# Mutating a minibinder against PTS glucose transporter subunit IIA

The target was PTS glucose transporter subunit IIA from an unclassified Roseburia.

Target sequence: MFFKKKESGEEIFAPMNGKYIEQAQIPDAIFAEGMLGTGCGICPEDGTVYAPADGKIVSVAETGHAIGIETPKGAELLIHIGMDTVELNGQGFEVFAKEGNKVTKGQKLISCDLEFVKLKGFSTVTALVVTNAAEFNEIYFETGKTFPATALLGEVRK

Starting binder: KKKKKKKLKKMFKKIKKYLKKHSPDAEELLEAVEEAMEEIEDNDDDDDDEDILERFIKYVRKFFFRKLFRLSDFKKIFRIVLAARRKLR

Modelled complex:
């Protein structure tokens, strides 16, 4: 059973249906070696991305392949869909999210055509990282298993 | 100690050259590079070179998080940083 303590951490929920993998297994050294923060990888089963927490959309990539969300407790969550997918120039991505807007956990943000991404020769492995990880004493994301979107994935704690 | 400073300055020079050539909207990041280079020149404490690098990396992460224009533009910067960190250790 997943351990939960109400007072200590901010819960983070799975943003995609898929298998969650250790950060080091992401097929991109920038993410795998933690240059953009601490987190996990996702081998997605489908391309719909949901808000992993309540918060505010700080940024959406013009090409739709990445989104940044700041949580109420100040965690800066980056979701980067696929690797090198900025090179698709927006093809295969549909964005529902708007910068500056509030979001609630489980709200649909982006739809990605994973088959199109694969057809173009790009990895669909997705990164979920906390870019300001140094501000937190504990960052936990459960890996090695499949999660449905909006399932409890982990927590960040100051 | 003197070799670490020289390698770090070389790293920042590479980043500066890349930004000037490829990123006309990178003025804030160029300023951050120049500030880091000045801190290296002014710093006489052996430990602080790694602190300067870590603060620069934190700044680049925050800049990227707020802008998200193109990851490919910032991958080169992070590859230069990774290569330099490995040589410093």
């Amino acid at each position: 059973m997943f351990f939960k303590k109400k007072e200590s951490g901010e819960e983070i929920f799975a943003p995609m249906n898929g298998k969650y993998i250790e950060q080091a297994q992401i097929p991109d050294a920038i993410f795998a070696e933690g240059m953009l923060g601490t987190g996990c990888g996702i081998c997605p089963e489908d391309g719909t991305v949901y808000a992993p927490a309540d918060g505010k959309i700080v940024s959406v990539a013009e090409t739709g392949h990445a989104i940044g969300i700041e949580t109420p407790k100040g965690a800066e969550l980056l979701i980067h869909i696929g690797m090198d997918t900025v090179e698709l120039n927006g093809q295969g991505f549909e964005v529902f999210a708007k910068e500056g807007n509030k979001v609630t956990k489980g709200q649909k943000l982006i739809s990605c055509d994973l088959e199109f991404v694969k057809l173009k020769g790009f990895s669909t492995v997705t990164a979920l990282v906390v870019t300001n990880a140094a501000e937190f004493n504990e960052i936990y994301f459960e890996t090695g298993k499949t999660f449905p979107a909006t399932a409890l994935l982990g927590e960040v704690r100051k | 100690k003197k070799k670490k400073k020289k390698k770090l300055k070389k790293m920042f020079k590479k980043i500066k050259k890349y930004l000037k050539k490829h990123s006309p909207d990178a003025e804030e990041l160029l300023e951050a590079v120049e500030e880091a280079m000045e801190e290296i020149e002014d710093n006489d404490d052996d430990d602080d070179d790694e602190d300067i690098l870590e603060r620069f990396i934190k700044y680049v992460r925050k800049f990227f998080f707020r802008k998200l224009f193109r990851l490919s533009d910032f991958k080169k910067i992070f590859r230069i940083v990774l290569a330099a960190r490995r040589k410093l250790r």

All structures and binding effects here were predicted by computation, not measured.

## I57V, R61A, R66F and L82K

The binder's Ile57, Arg61 and Leu82 all touched the target's Met35, while Arg66 grazed its Val58 and Ser59. This first candidate was predicted to grip much less tightly. No reliable pose emerged, but disturbing so much packing around Met35 may have been responsible.

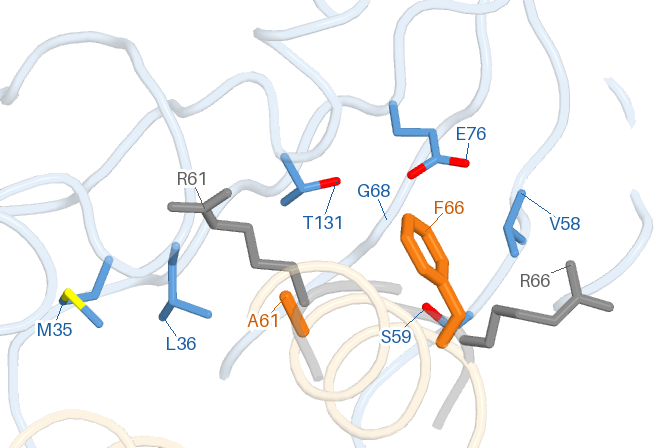
R66F and R61A overlaid on the earlier pose near target Met35 and Val58, with old side chains gray, new ones orange and target residues blue. Dashes in these pictures mark polar contacts in a single prediction; the text goes by what most predictions agree on, which may be fewer bonds.

## L68S, L71I, R79F and R85K

The binder's Leu68 lay in a loop against target Ser59, Ala61, Ala66, Ile67 and Leu78. Leu71 touched the target's His80, Arg79 its Ile30 and Arg85, faintly, its Met35. With these mutations, we saw looser predicted binding. Ile71 and Phe79 still packed, but little Ser68 only brushed target Ser59, probably leaving that patch underfilled.

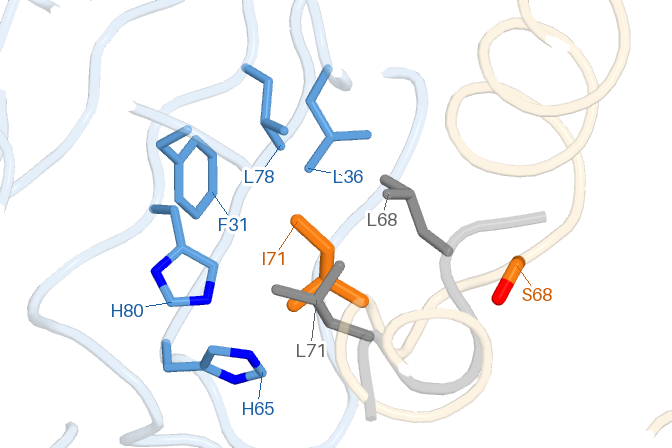
L68S and L71I near target Leu78 and His80, with the old binder overlaid on the new pose.

## F65Y and R66T

Phe65, on the binder's third helix, covered target Val58, Gly68, Ile69, Glu76, Leu77 and Thr131, beside the lightly engaged Arg66. Once both were changed, the binder was expected to bind worse. Tyr65 kept most of the packing and added hydrogen bonds to the target's backbone, so the contacts offered no clear explanation.

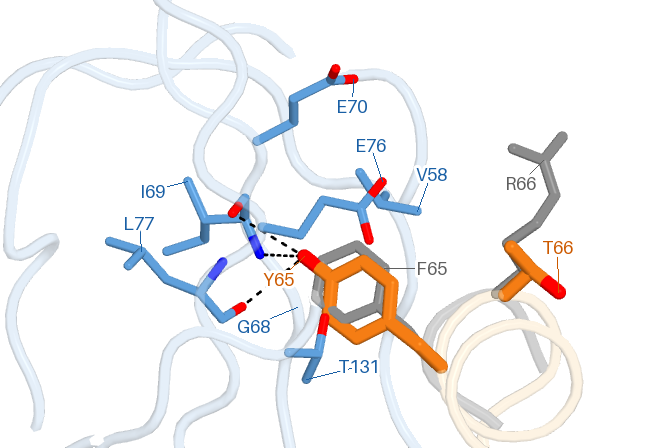
F65Y and R66T beside target Val58, Ile69 and Leu77.

## K58I and F65S

The binder's Lys58 had no lasting contact, unlike the well-packed Phe65. This form was predicted to hold the target far less tightly. Its placement was uncertain, plausibly because serine could not replace a broad aromatic ring.

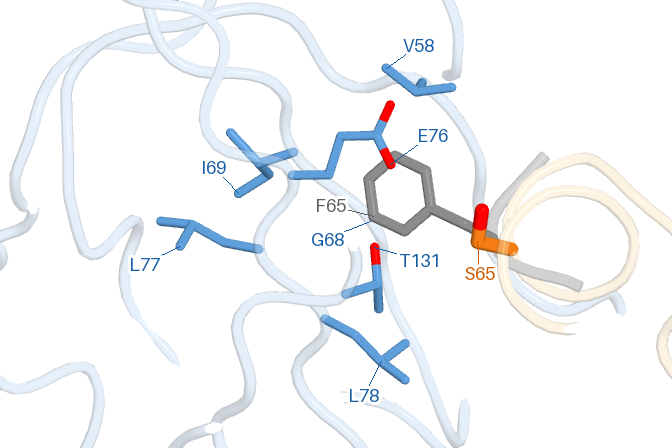
F65S overlaid on the earlier pose near target Val58, Gly68 and Leu77.

## R61E, F65Y, R70N and L82R

The binder's Arg61 hydrogen-bonded to the backbone of target Gly34 and Met35. Phe65 and Leu82 supplied packing, and Arg70 had no steady partner. Together, these mutations gave much looser computed binding, with no dependable pose to show which was responsible.

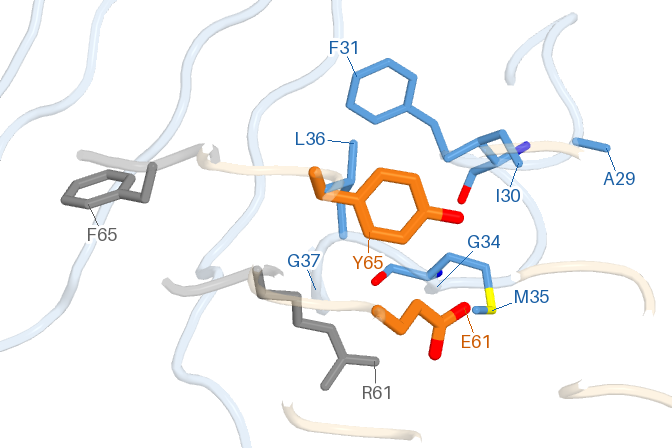
F65Y and R61E overlaid on the earlier pose, with target Gly34, Met35 and Leu36.

## K62Q, R66Q, F69L and V81D

The binder's Lys62 formed a salt bridge with target Glu76, and Val81 rested on target Met35. Arg66 contributed little contact and Phe69 nothing steady. So mutated, the binder was expected to bind far worse. The salt bridge vanished and Asp81 put a charge against the greasy methionine, either of which could have hurt.

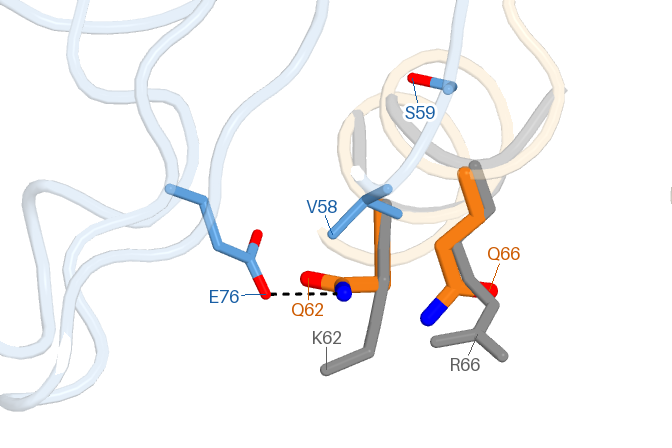
K62Q and R66Q near target Val58, Ser59 and Glu76.

## F65L

This candidate changed only the binder's Phe65, whose ring lay across the target's strands. The F65L form gripped much less tightly in the prediction. Leucine packed only on target Val58 and Leu78, suggesting that hydrophobicity without the ring's reach was insufficient.

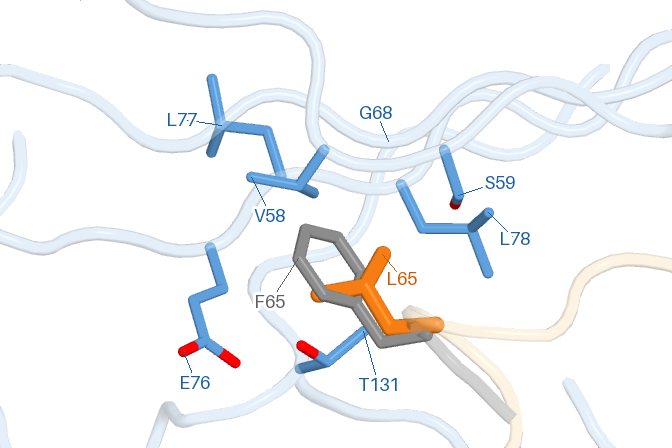
F65L among target Val58, Gly68 and Leu78.

## F64Y, F65I, R70N and K75R

Beside Phe65, the binder's Phe64 touched target Leu36 and Leu78. Arg70 was unengaged, and Lys75 paired with target Asp28 and Asp84. Introducing these mutations loosened the modelled binding. Arg75 kept the salt bridges, but the pose moved, Tyr64 left target Leu78 and Ile65 packed only on target Thr131. Lost aromatic coverage was again a likely cause.

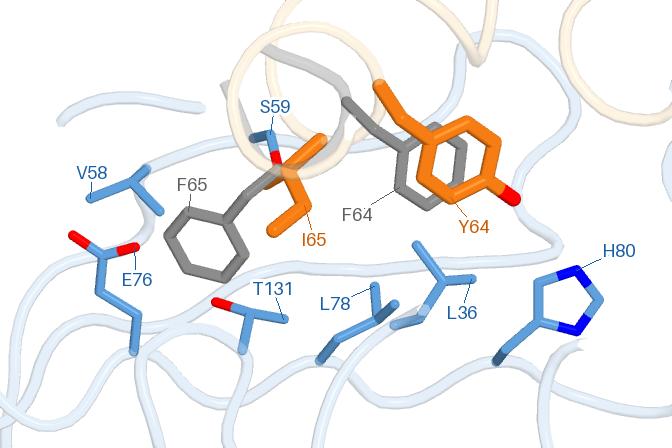
F65I and F64Y near target Leu36, Leu78 and Thr131.

## I57N, L68Y, F78V and R85W

The binder's Ile57, Phe78 and, marginally, Arg85 met target Met35, while Leu68 occupied the patch around target Ala66. With all four replaced, the binder was predicted to bind far worse. No trustworthy pose formed; crowding by Tyr68 and thinner packing on Met35 were possible reasons.

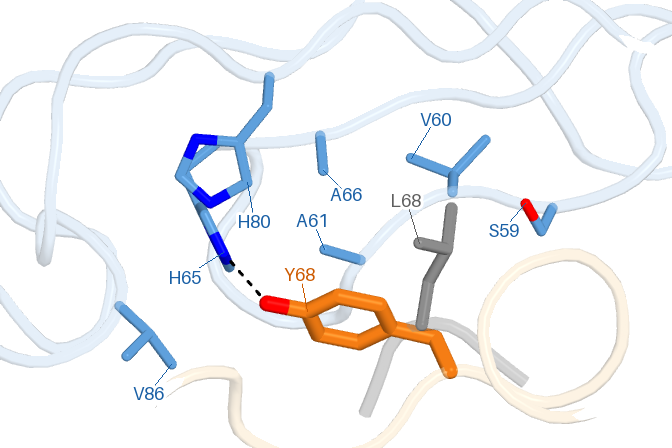
L68Y near target Ala61, His65 and Ala66.

## K75M and F78Y

The starting design was still the running best. On its fourth helix, Lys75 bridged to target Asp28 and Asp84, and Phe78 touched target Ile30, Met35 and Leu36. The K75M/F78Y form was predicted to grip more tightly and became the running best.

Tyr78 kept only target Met35, but Met75 and the binder's Phe74 now packed on both Ile30 and Met35. That nonpolar contact may have outweighed the salt bridges, which often contribute little when exposed to water.

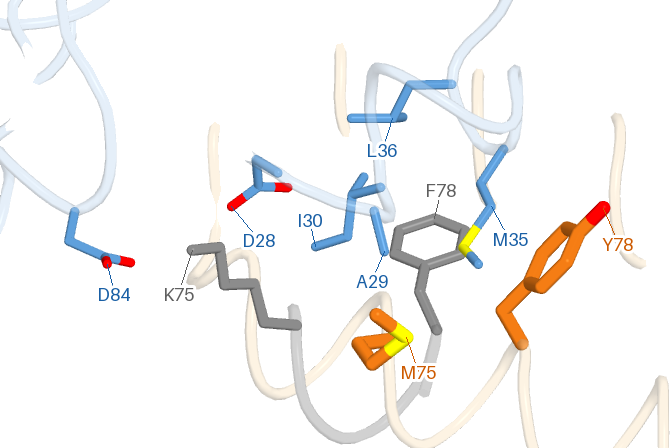
K75M and F78Y near target Asp28, Ile30 and Met35.

## R61K, L68F, F74L and M75N

In the new running best, Arg61 bonded to the backbone of target Met35, Leu68 sat by target Ala66, and Phe74 and Met75 covered target Ile30 and Met35. These mutations brought looser predicted binding. Lys61 kept the bond, but the pose shifted and both Leu74 and Asn75 lost Met35. Lost packing or the bulkier Phe68 could have been the cause.

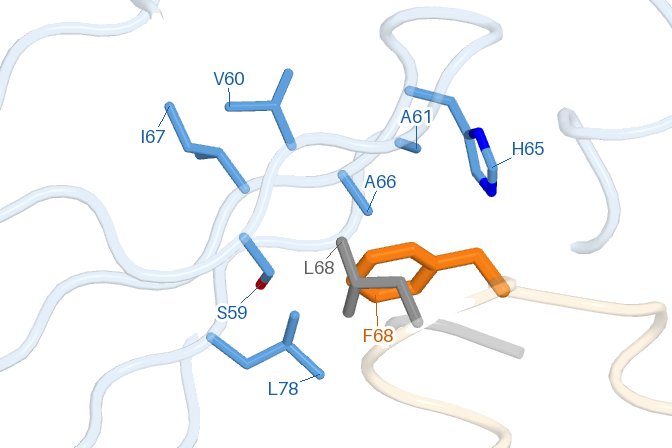
L68F near target Ala61, His65 and Ala66.

## L71R

The binder's Leu71 packed on target Ile30, Phe31 and His80. With arginine there, the binder was expected to bind much worse. Arg71 found no stable partner and the binder moved, suggesting that a long, positive side chain fitted this site poorly.

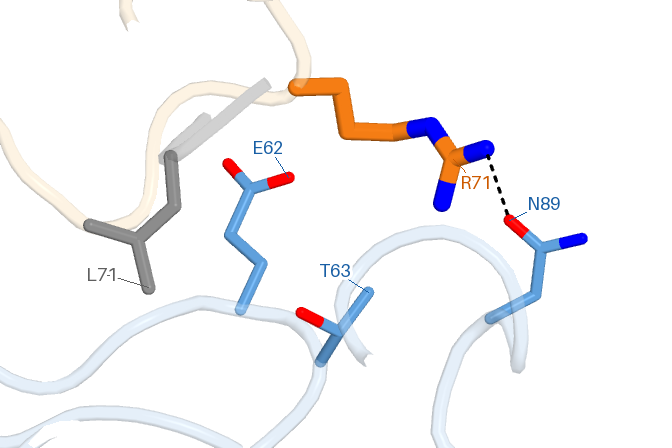
L71R with target Glu62, Thr63 and Asn89, and the old binder overlaid on the new pose.

## F65L and L71E

This candidate replaced both the binder's Phe65, on the target's strands, and Leu71, by the target's His80. It was predicted to grip less tightly. In a shifted pose, Glu71 hydrogen-bonded to target His65 and His80, while Leu65 covered less than the ring had. Given its earlier showing alone, F65L was the likelier liability.

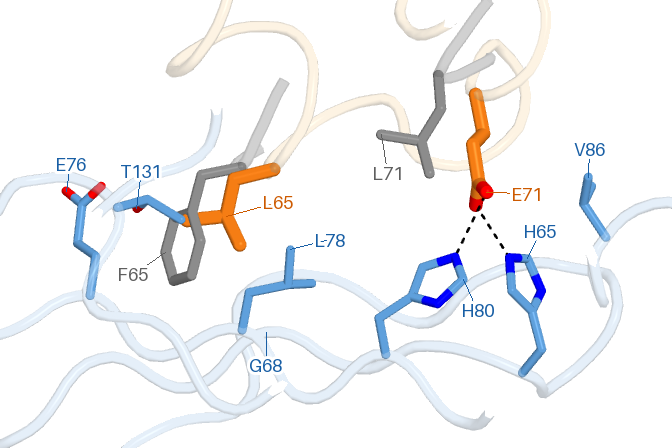
F65L and L71E near target His65, Leu78 and His80.

## S23M, R61Q, F69N and Y78L

The binder's Ser23 and Phe69 had no steady contacts, whereas Arg61 and Tyr78 engaged target Met35. With these mutations, we saw tighter predicted binding, and they were carried forward.

The pose shifted. Gln61 kept the backbone bond to target Met35 and packed against it, Leu78 touched the target's Met35 and Leu36, and Asn69 bonded to the backbone of target Glu62. Met23 stayed unengaged. The new contacts may have helped, but no mutation was tested alone.

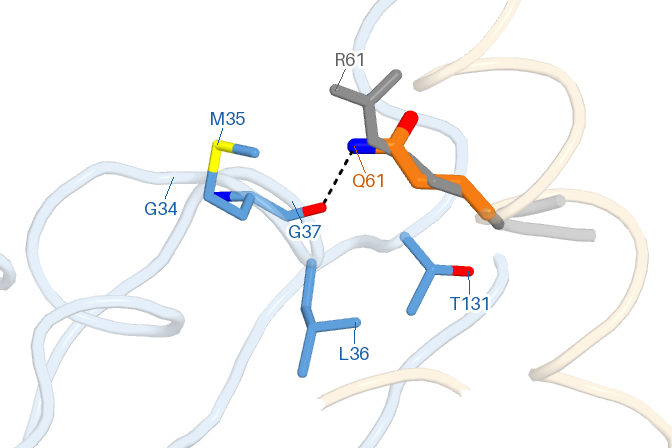
R61Q beside target Gly34, Met35 and Leu36.

## L71E

In this running best, the binder's Leu71 touched only target Leu36. With L71E, the binder was predicted to bind better, and the mutation was kept. Glu71 hydrogen-bonded to target His65 and His80 and packed on target Val86. Carboxylates readily accept hydrogen bonds from histidines, a benefit that F65L had probably masked earlier.

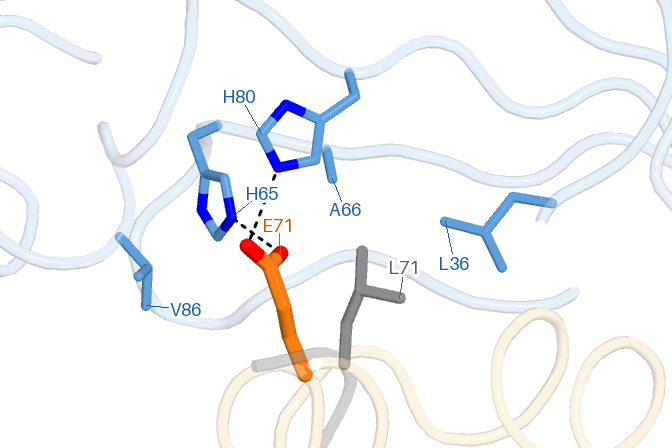
L71E beside target His65, His80 and Val86.

## What this target wants

The overall best design carried S23M, R61Q, F69N, L71E, K75M and F78L. It had a confidently modelled interface and was predicted to bind far better than the start.

Final binder: KKKKKKKLKKMFKKIKKYLKKHMPDAEELLEAVEEAMEEIEDNDDDDDDEDILERFIKYVQKFFFRKLNRESDFMKILRIVLAARRKLR

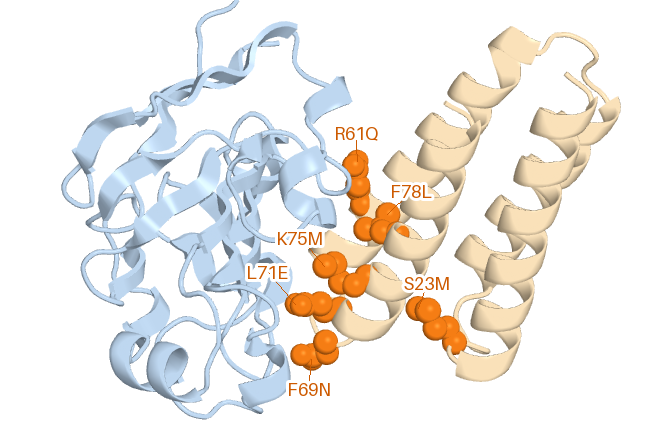
The final complex, with the target pale blue, the binder pale orange and changed side chains as orange spheres.

The predictions favored phenylalanine at binder position 65, spread over the target's strands, and glutamate at 71, facing the target's His65 and His80. These had the clearest support, from single mutations.

Less directly, they favored leucine at binder position 68 and nonpolar side chains at 57, 64, 75, 78, 81 and 82, around the target's Ile30, Met35 and Leu36. Gln61 and Asn69 supplied hydrogen bonds to the target's backbone.

The predictions argued against losing the ring at binder position 65 or putting arginine at 71 and, more tentatively, against resizing Leu68 or placing charges at 81 and 82, beside the target's Met35.